# Tuning a minibinder against a Flavobacteriales FkbM methyltransferase domain

The target, from a Flavobacteriales protein containing an FkbM methyltransferase domain: MREYKINAWALPKIKQFRTYIDIGAHKGTTAIPYIEKFKRVYAFEPNPETNKFIPNSIKMFPYKLGDIEKETVLYADEGKKQFSVTQKTLDSFLFDNIDLIKVDVGNSELDVLMGSVNTIVRWHPVVIFRNDLVVDFFKELRYNIKKHDSDWIAWNE

The starting minibinder, 63 residues long: KTPEERALRFYLRKPKGKKRFIKQLRSQYGIDLDNVEDIPDNDELIKEYKKSFKEFKKKRRKQ

Predicted starting complex, target first:
Amino acid sequence: MREYKINAWALPKIKQFRTYIDIGAHKGTTAIPYIEKFKRVYAFEPNPETNKFIPNSIKMFPYKLGDIEKETVLYADEGKKQFSVTQKTLDSFLFDNIDLIKVDVGNSELDVLMGSVNTIVRWHPVVIFRNDLVVDFFKELRYNIKKHDSDWIAWNE
Amino acid sequence: KTPEERALRFYLRKPKGKKRFIKQLRSQYGIDLDNVEDIPDNDELIKEYKKSFKEFKKKRRKQ
Repeated sequence: MREYKINAWALPKIKQFRTYIDIGAHKGTTAIPYIEKFKRVYAFEPNPETNKFIPNSIKMFPYKLGDIEKETVLYADEGKKQFSVTQKTLDSFLFDNIDLIKVDVGNSELDVLMGSVNTIVRWHPVVIFRNDLVVDFFKELRYNIKKHDSDWIAWNE
Repeated sequence: KTPEERALRFYLRKPKGKKRFIKQLRSQYGIDLDNVEDIPDNDELIKEYKKSFKEFKKKRRKQ
């Protein structure tokens, strides 16, 4: 249930509601509450077993995000299934007007953020993440950072 | 230092970060760093990254 709600204490940090990017969107269920709030919702999920459930109102990109472009393999079902996936950087899409980014990709969040530096620095989105190991990335950007429940929120003044 | 530069320097300090950063420049922005006998220092890498991303953006937006 909590994954189906907008992060209420993050909302005051969001200056405009133009584009939301959900990185590691899985089936897209956590992005659904944002569809009516934002002009556009983008989702990145390379796994075809889950991304097929992402609703059409969300523009879905079937790519893994990271720090370099490459072809790689995604393992699923306890390693019993594998999929060839294309990895891209967020910056390579040259998206405009980004106000919120959620990053939930397991252990690859620093790689995602490294591939997103230009997007983040240009648009100053609020960023939601769960991985404690990337807090220092936002400290280097001199963003405000706060943890609420299991989520970290980073934002620029 | 700009926020972009601070983030890039943080990444360059991570294990294997410099190697990955050079890969990003080569693969993403088409910069040929293999023709340099010496690996550039971090200041040069950051300068080249900024230049290359500007050119990449300009090329994409011109259609």

The binder starts with three helices on the target. Helix 1 lies across a hydrophobic patch (target Leu110, Met114, Val117, Phe137 and Leu141) edged by Glu140. Helix 2 meets the target loop from Asp67 to Glu69, and helix 3 covers target Ser92, Leu94 and Asn118. All structures and binding outcomes here come from computer prediction, with nothing measured at the bench.

Each mutant is built on, and compared with, the best design so far. Mutations always refer to the binder.

## Mutant 1: R6I, A7M and E48K

This variant is predicted to lose affinity. In helix 1, Arg6 originally hydrogen-bonds to the backbone of target Glu140, which isoleucine's side chain cannot do, and Ala7 sits against target Val117, Phe137 and Leu141. Glu48 in helix 3 has no stable target contact. The mutant cannot be placed reliably, so its new contacts and the responsible mutation are unknown. The starting design stays.

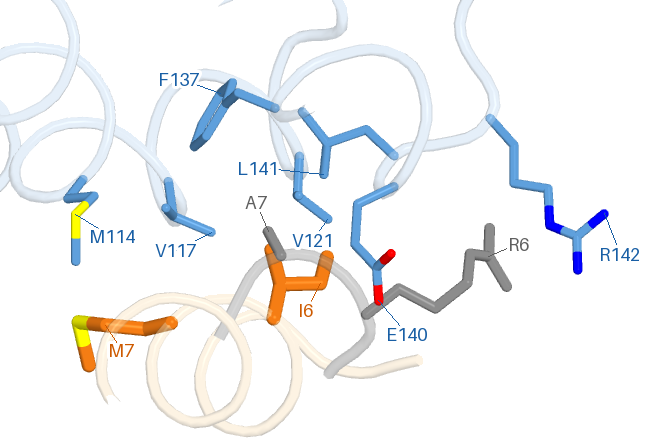
R6I and A7M near target Val117, Phe137, Glu140 and Leu141, with old side chains gray, new ones orange and target residues blue. Here and below, any dashes link polar atoms that lie close in one sampled model; the text follows the consensus of the predictions, so the two can differ.

## Mutant 2: Q28K and K57I

The predicted effect on binding is detrimental. Gln28 in helix 2 normally rests against target Glu69, and Lys57 in helix 3 against target Leu94. On paper, lysine suits that acid and isoleucine suits that leucine, but no trustworthy binding mode emerges and the loss goes unexplained. Neither mutation is kept.

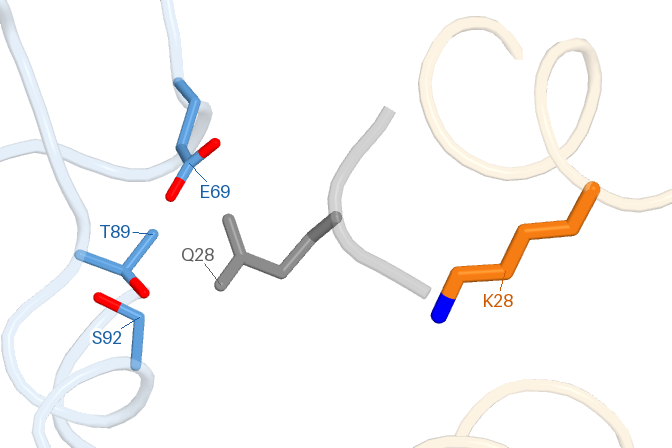
Q28K laid onto the earlier design's pose, near target Glu69, Thr89 and Ser92.

## Mutant 3: Y49H

Y49H is a predicted gain for binding. Tyr49 in helix 3 hydrogen-bonds to target Asn118, whereas the smaller histidine only grazes it. Meanwhile, binder Leu8 picks up target Val117. Perhaps the shorter ring lets the binder settle differently, though the local contacts don't explain the gain. This becomes the best design so far.

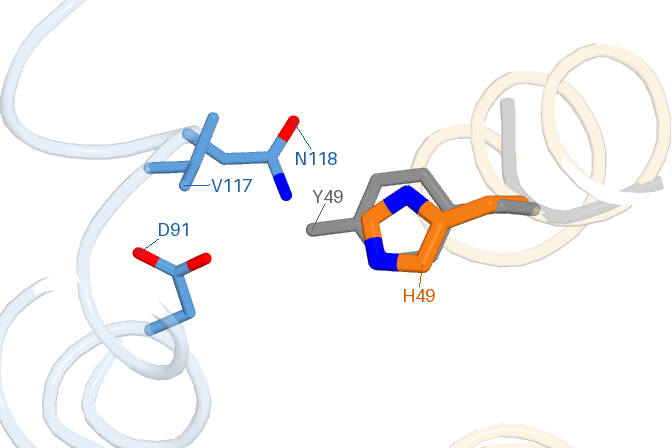
Y49H with target Asp91, Val117 and Asn118.

## Mutant 4: Y11R and K14Q

With these two mutations, modelled binding appears greatly enhanced. Tyr11 in helix 1 touches target Met114 and hydrogen-bonds to Asp67, while arginine keeps only Met114. In the following loop, position 14 switches from target Leu110 to Met114.

Binder Phe10 also reaches Met114, and Glu4 gains a hydrogen bond to target Asn118, although helix 1 gives up some contact with Val117 and Phe137. Closer gathering around the methionine may be the benefit, but neither mutation can be credited alone. Both carry forward.

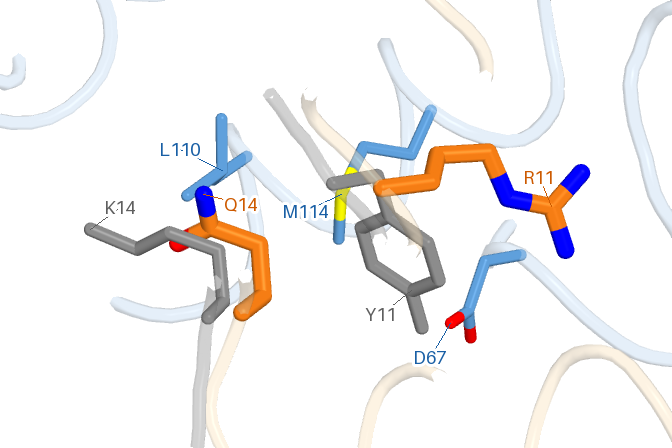
Y11R and K14Q with target Asp67, Leu110 and Met114.

## Mutant 5: P3G, F10Y and F56Y

When these are introduced, the predicted complex is about as tight as before. Position 3 only brushes target Val121 and Leu141 either way. Tyr10 loses target Met114 but keeps phenylalanine's contacts with Leu110, Asp136, Phe137 and Glu140. In helix 3, Tyr56 stays against target Ser92 and Leu94 and adds a hydrogen bond to the Ser92 backbone. Binder Arg11 gains one to the backbone of target Asp67.

Keeping both aromatic rings probably preserves most of the packing, and the extra hydrogen bonds bring no net benefit. The set is not kept.

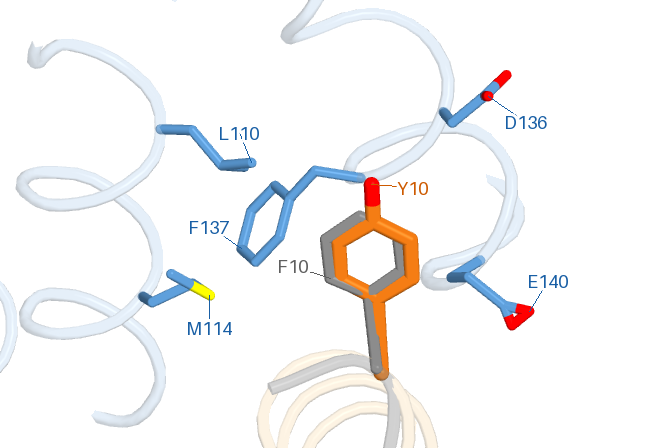
F10Y with target Leu110, Met114, Asp136, Phe137 and Glu140.

## Mutant 6: E4K and R20I

Were the binder to take on this pair, the expected result would be a large loss of binding. Lys4 retains glutamate's hydrogen bond to target Asn118 and touches Val121. In helix 2, however, Arg20 forms salt bridges with target Asp67 and Asp111, while isoleucine merely leans on Asp67. Binder Gln14 and Phe53 also lose contacts.

Putting a hydrocarbon beside those acids is the likeliest cause, though reversing the charge at position 4 could contribute. Both mutations are dropped.

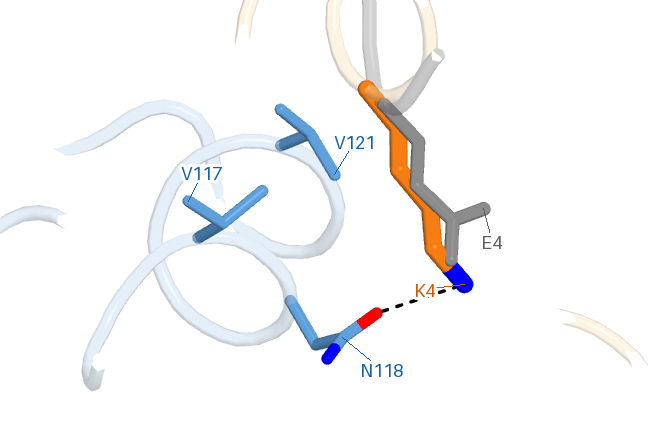
E4K with target Val117, Asn118 and Val121.

## Mutant 7: A7L, Q24A and E48L

This variant gains predicted affinity. Ala7 by now touches only target Val117, whereas leucine also reaches Phe137, Glu140 and Leu141. In helix 2, Ala24 sits against target Ile68, which glutamine only skimmed. Position 48 remains off the interface. Binder Arg11 and Ser27 gain hydrogen bonds to the backbones of target Met114 and Glu69, respectively, while Phe10 lets go of Met114.

Filling the hydrophobic patch with leucine is an appealing explanation, but it isn't isolated, and methionine here was part of the unfavorable mutant 1. All three mutations join the best design so far.

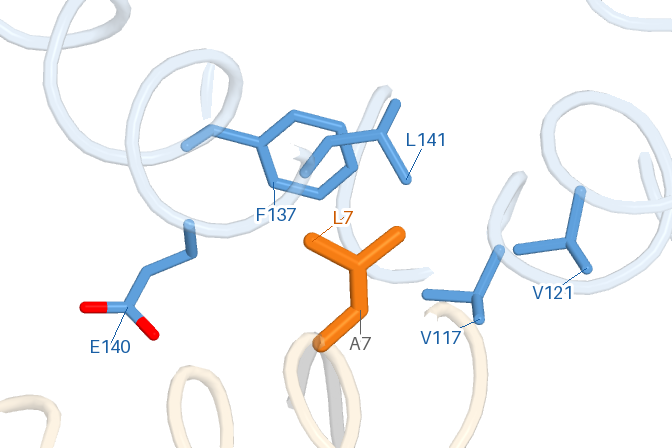
A7L with target Val117, Phe137, Glu140 and Leu141.

## Mutant 8: S27N

The computed effect of S27N on binding is neutral. Both serine and asparagine at this helix 2 position hydrogen-bond to the backbone of target Glu69. Asparagine leans toward Ile68 instead of Glu69, and binder Gln28 loses a hydrogen bond to target Thr89. Either small polar side chain seems adequate, and serine stays.

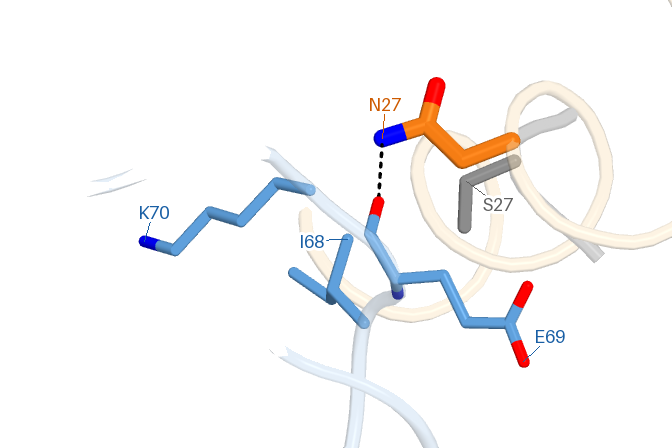
S27N with target Ile68, Glu69 and Lys70.

## Mutant 9: F10V

F10V is a predicted loss for binding. The phenylalanine ring spans target Leu110, Asp136, Phe137 and Glu140, but valine reaches only Met114 and Glu140. Binder Arg11 also loses its hydrogen bond to the Met114 backbone.

This mutation comes alone, so the effect is its own. Since tyrosine was tolerated in mutant 5, the position probably needs the reach of an aromatic ring. Phe10 stays.

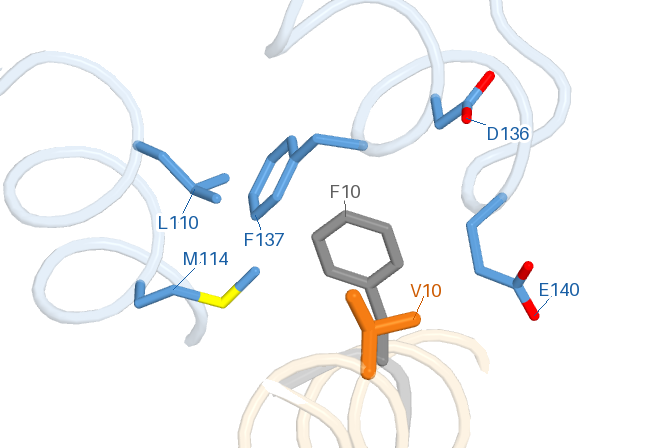
F10V with target Leu110, Met114, Asp136, Phe137 and Glu140.

## Mutant 10: Q28N

With Q28N, predicted binding appears unaffected. The shorter amide still rests on target Glu69, but trades its hydrogen bond to Thr89 for bonds to the backbones of Asp67 and Glu69. Binder Ser27 loses its own bond to Glu69, and Gln14 and Arg20 shed some packing, while Phe53 gains target Asp91. The exchanges apparently cancel, so glutamine stays.

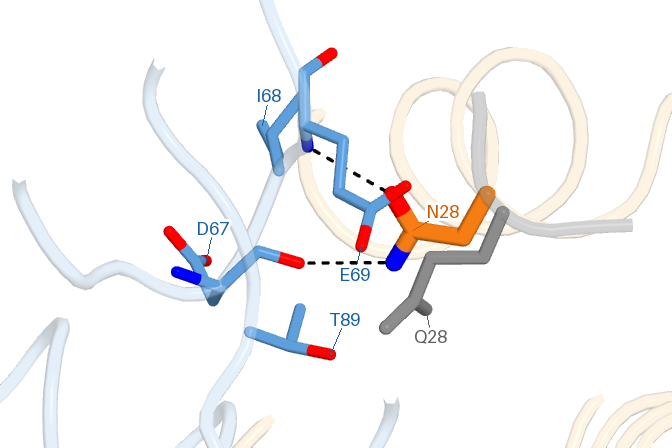
Q28N with target Asp67, Ile68, Glu69 and Thr89.

## Mutant 11: R11L and F56P

When this pair is introduced, the modelled complex is far weaker. Leucine's side chain cannot replace Arg11's hydrogen bond to the backbone of target Met114. Proline removes the ring covering target Ser92 and Leu94, and may kink helix 3 because it lacks a backbone NH. Either could do the damage, and the mutant's position is too uncertain to read new contacts. Neither is kept.

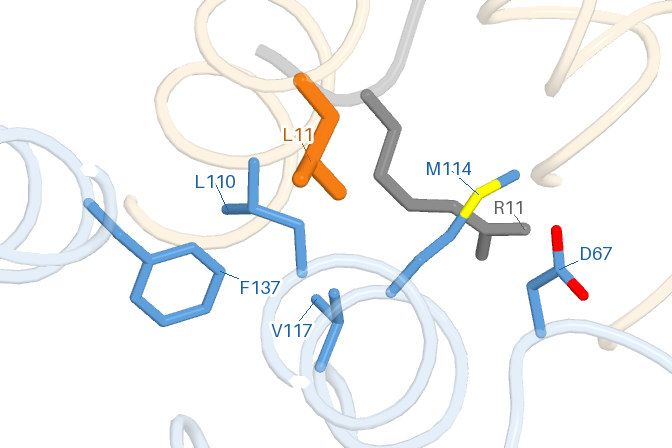
R11L with target Asp67, Leu110, Met114 and Val117.

## Mutant 12: E4K, R6K and L8P

Adopting these would bring a large predicted loss of binding. Beforehand, Glu4 hydrogen-bonds to target Asn118, Arg6 hydrogen-bonds to the Glu140 backbone, and Leu8 hardly meets Val117. Afterward, there is no dependable binding mode.

Proline in the middle of helix 1 could disturb its whole binding face, even from a marginal position. But E4K also appeared in mutant 6, so it remains a suspect, and R6K is not cleared. All are discarded.

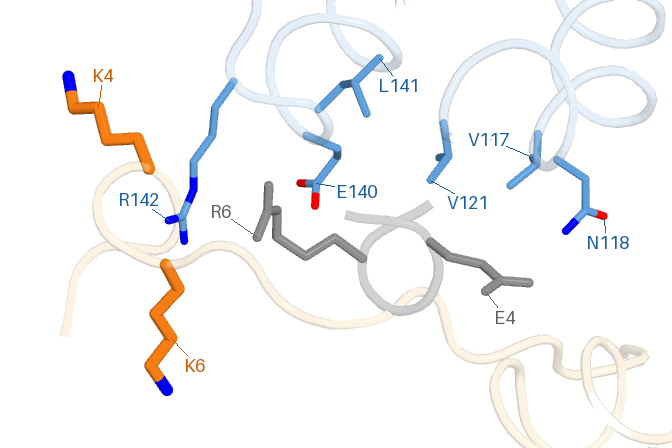
R6K and E4K laid onto the earlier design's pose, near target Asn118, Val121, Glu140 and Arg142.

## Mutant 13: P40I

The P40I variant keeps its predicted affinity. Position 40 lies in a binder loop, and neither proline nor isoleucine makes lasting contact with the target, which presumably explains the indifference. Proline stays.

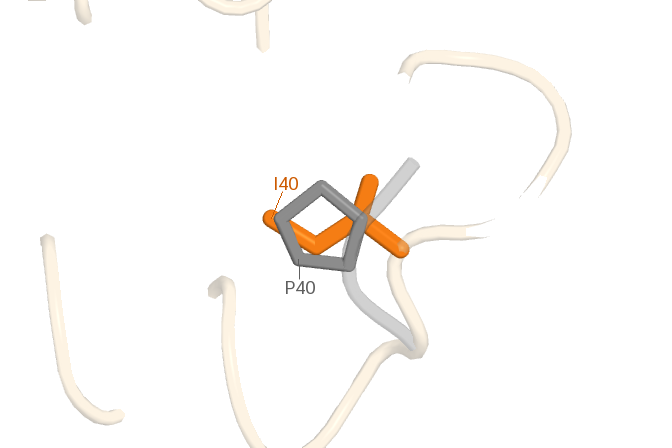
P40I, with no target residue close enough to draw.

## Mutant 14: L8M, K23A and F53N

The predicted effect on binding is strongly detrimental. Met8 loses leucine's faint contact with target Val117, and Ala23 in helix 2 scarcely reaches Ile68, where lysine lay against it. In helix 3, Asn53 hydrogen-bonds to target Asn118 but abandons Leu94, which phenylalanine covered.

Helix 1 suffers too: binder Glu4 and Arg11 lose their hydrogen bonds and Phe10 leaves target Leu110, although Arg11 gains a salt bridge with Asp67. The new polar contacts seem poor compensation for lost hydrophobic packing, but the blame cannot be divided. None carries forward.

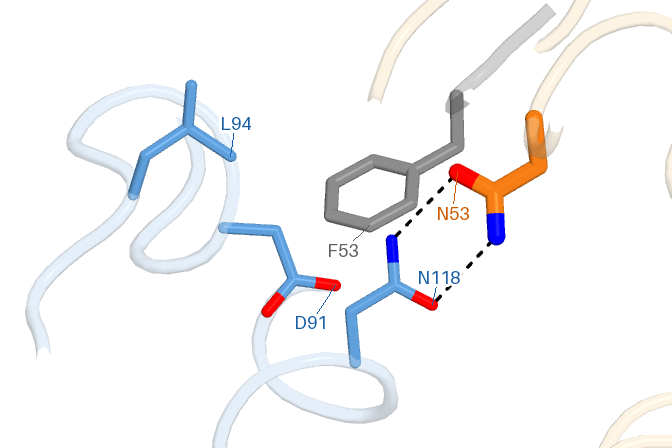
F53N with target Asp91, Leu94 and Asn118.

## Mutant 15: Q28N and L33I

This pair is predicted to be binding-neutral. Asn28 repeats the exchange from mutant 10, swapping target Thr89 for the backbones of Asp67 and Glu69. Position 33, in a binder loop, stays clear of the target with either side chain, so L33I seems to add nothing. The best design so far is unchanged.

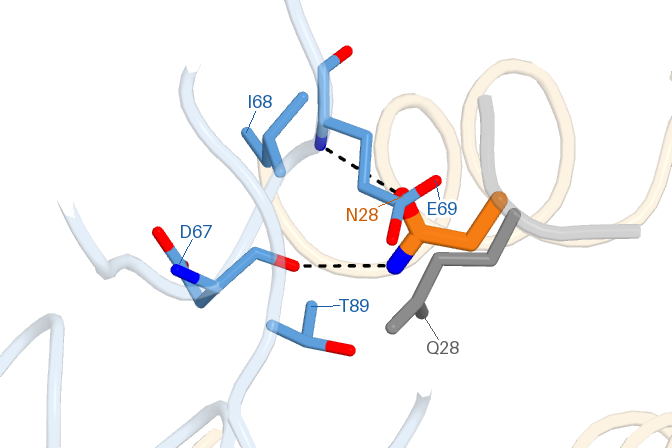
Q28N with target Asp67, Ile68, Glu69 and Thr89.

## Mutant 16: S27N and K59R

With both present, computed binding appears unaffected. As in mutant 8, Asn27 keeps the hydrogen bond to the backbone of target Glu69, while binder Gln28 loses Thr89. K59R preserves a positive charge at a helix 3 position with no persistent target contact. Neither is adopted.

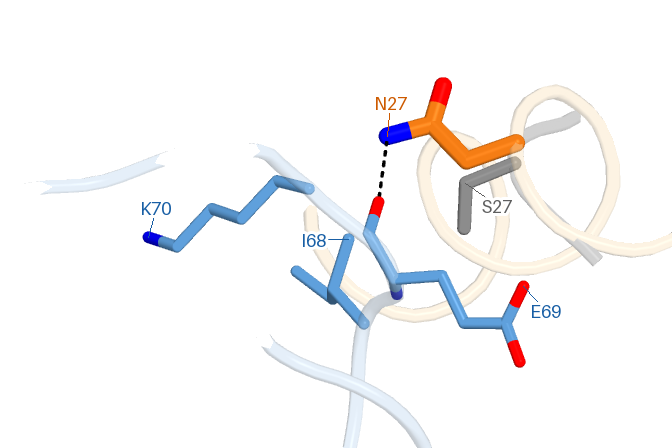
S27N with target Ile68, Glu69 and Lys70.

## What this target wants from a binder

The best design overall is mutant 7, which carries A7L, Y11R, K14Q, Q24A, E48L and Y49H. Its interface is modelled with confidence, and it is predicted to bind far better than the starting design.

Its sequence: KTPEERLLRFRLRQPKGKKRFIKALRSQYGIDLDNVEDIPDNDELIKLHKKSFKEFKKKRRKQ

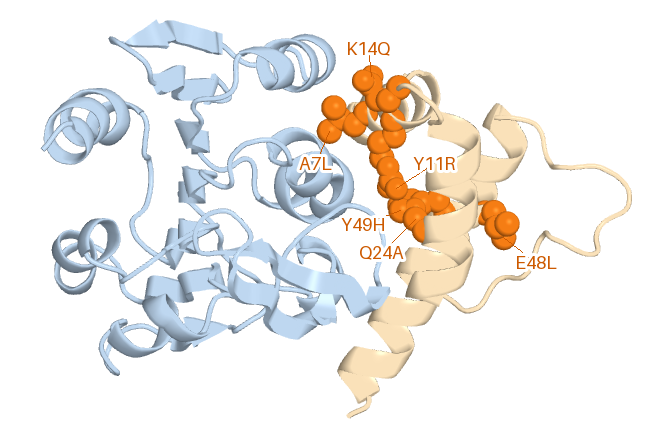
The whole final complex, with the target pale blue, the binder pale orange and side chains that differ from the start as orange spheres.

On helix 1, the predictions favor covering the target's hydrophobic patch, with an aromatic ring at binder position 10, leucine at 7, and Arg11 and Gln14 around target Met114. Binder Glu4, Arg6 and Arg13 supply polar contacts at the rim.

On helix 2, they favor Arg20 facing target Asp67 and Asp111, with Lys23 and Ala24 against Ile68. Positions 27 and 28 accept modest, uncharged hydrogen-bonding side chains. On helix 3, they favor histidine over tyrosine at 49, beside target Asn118, and aromatic rings at 53 and 56 over Leu94.

The predictions argue against shrinking Phe10 and, less directly, against removing Arg20's charge, making position 53 polar or putting proline inside a binding helix. Extra hydrogen bonds do not guarantee a gain. Only Y49H and F10V shift predicted binding as single mutations, so the other preferences are more tentative.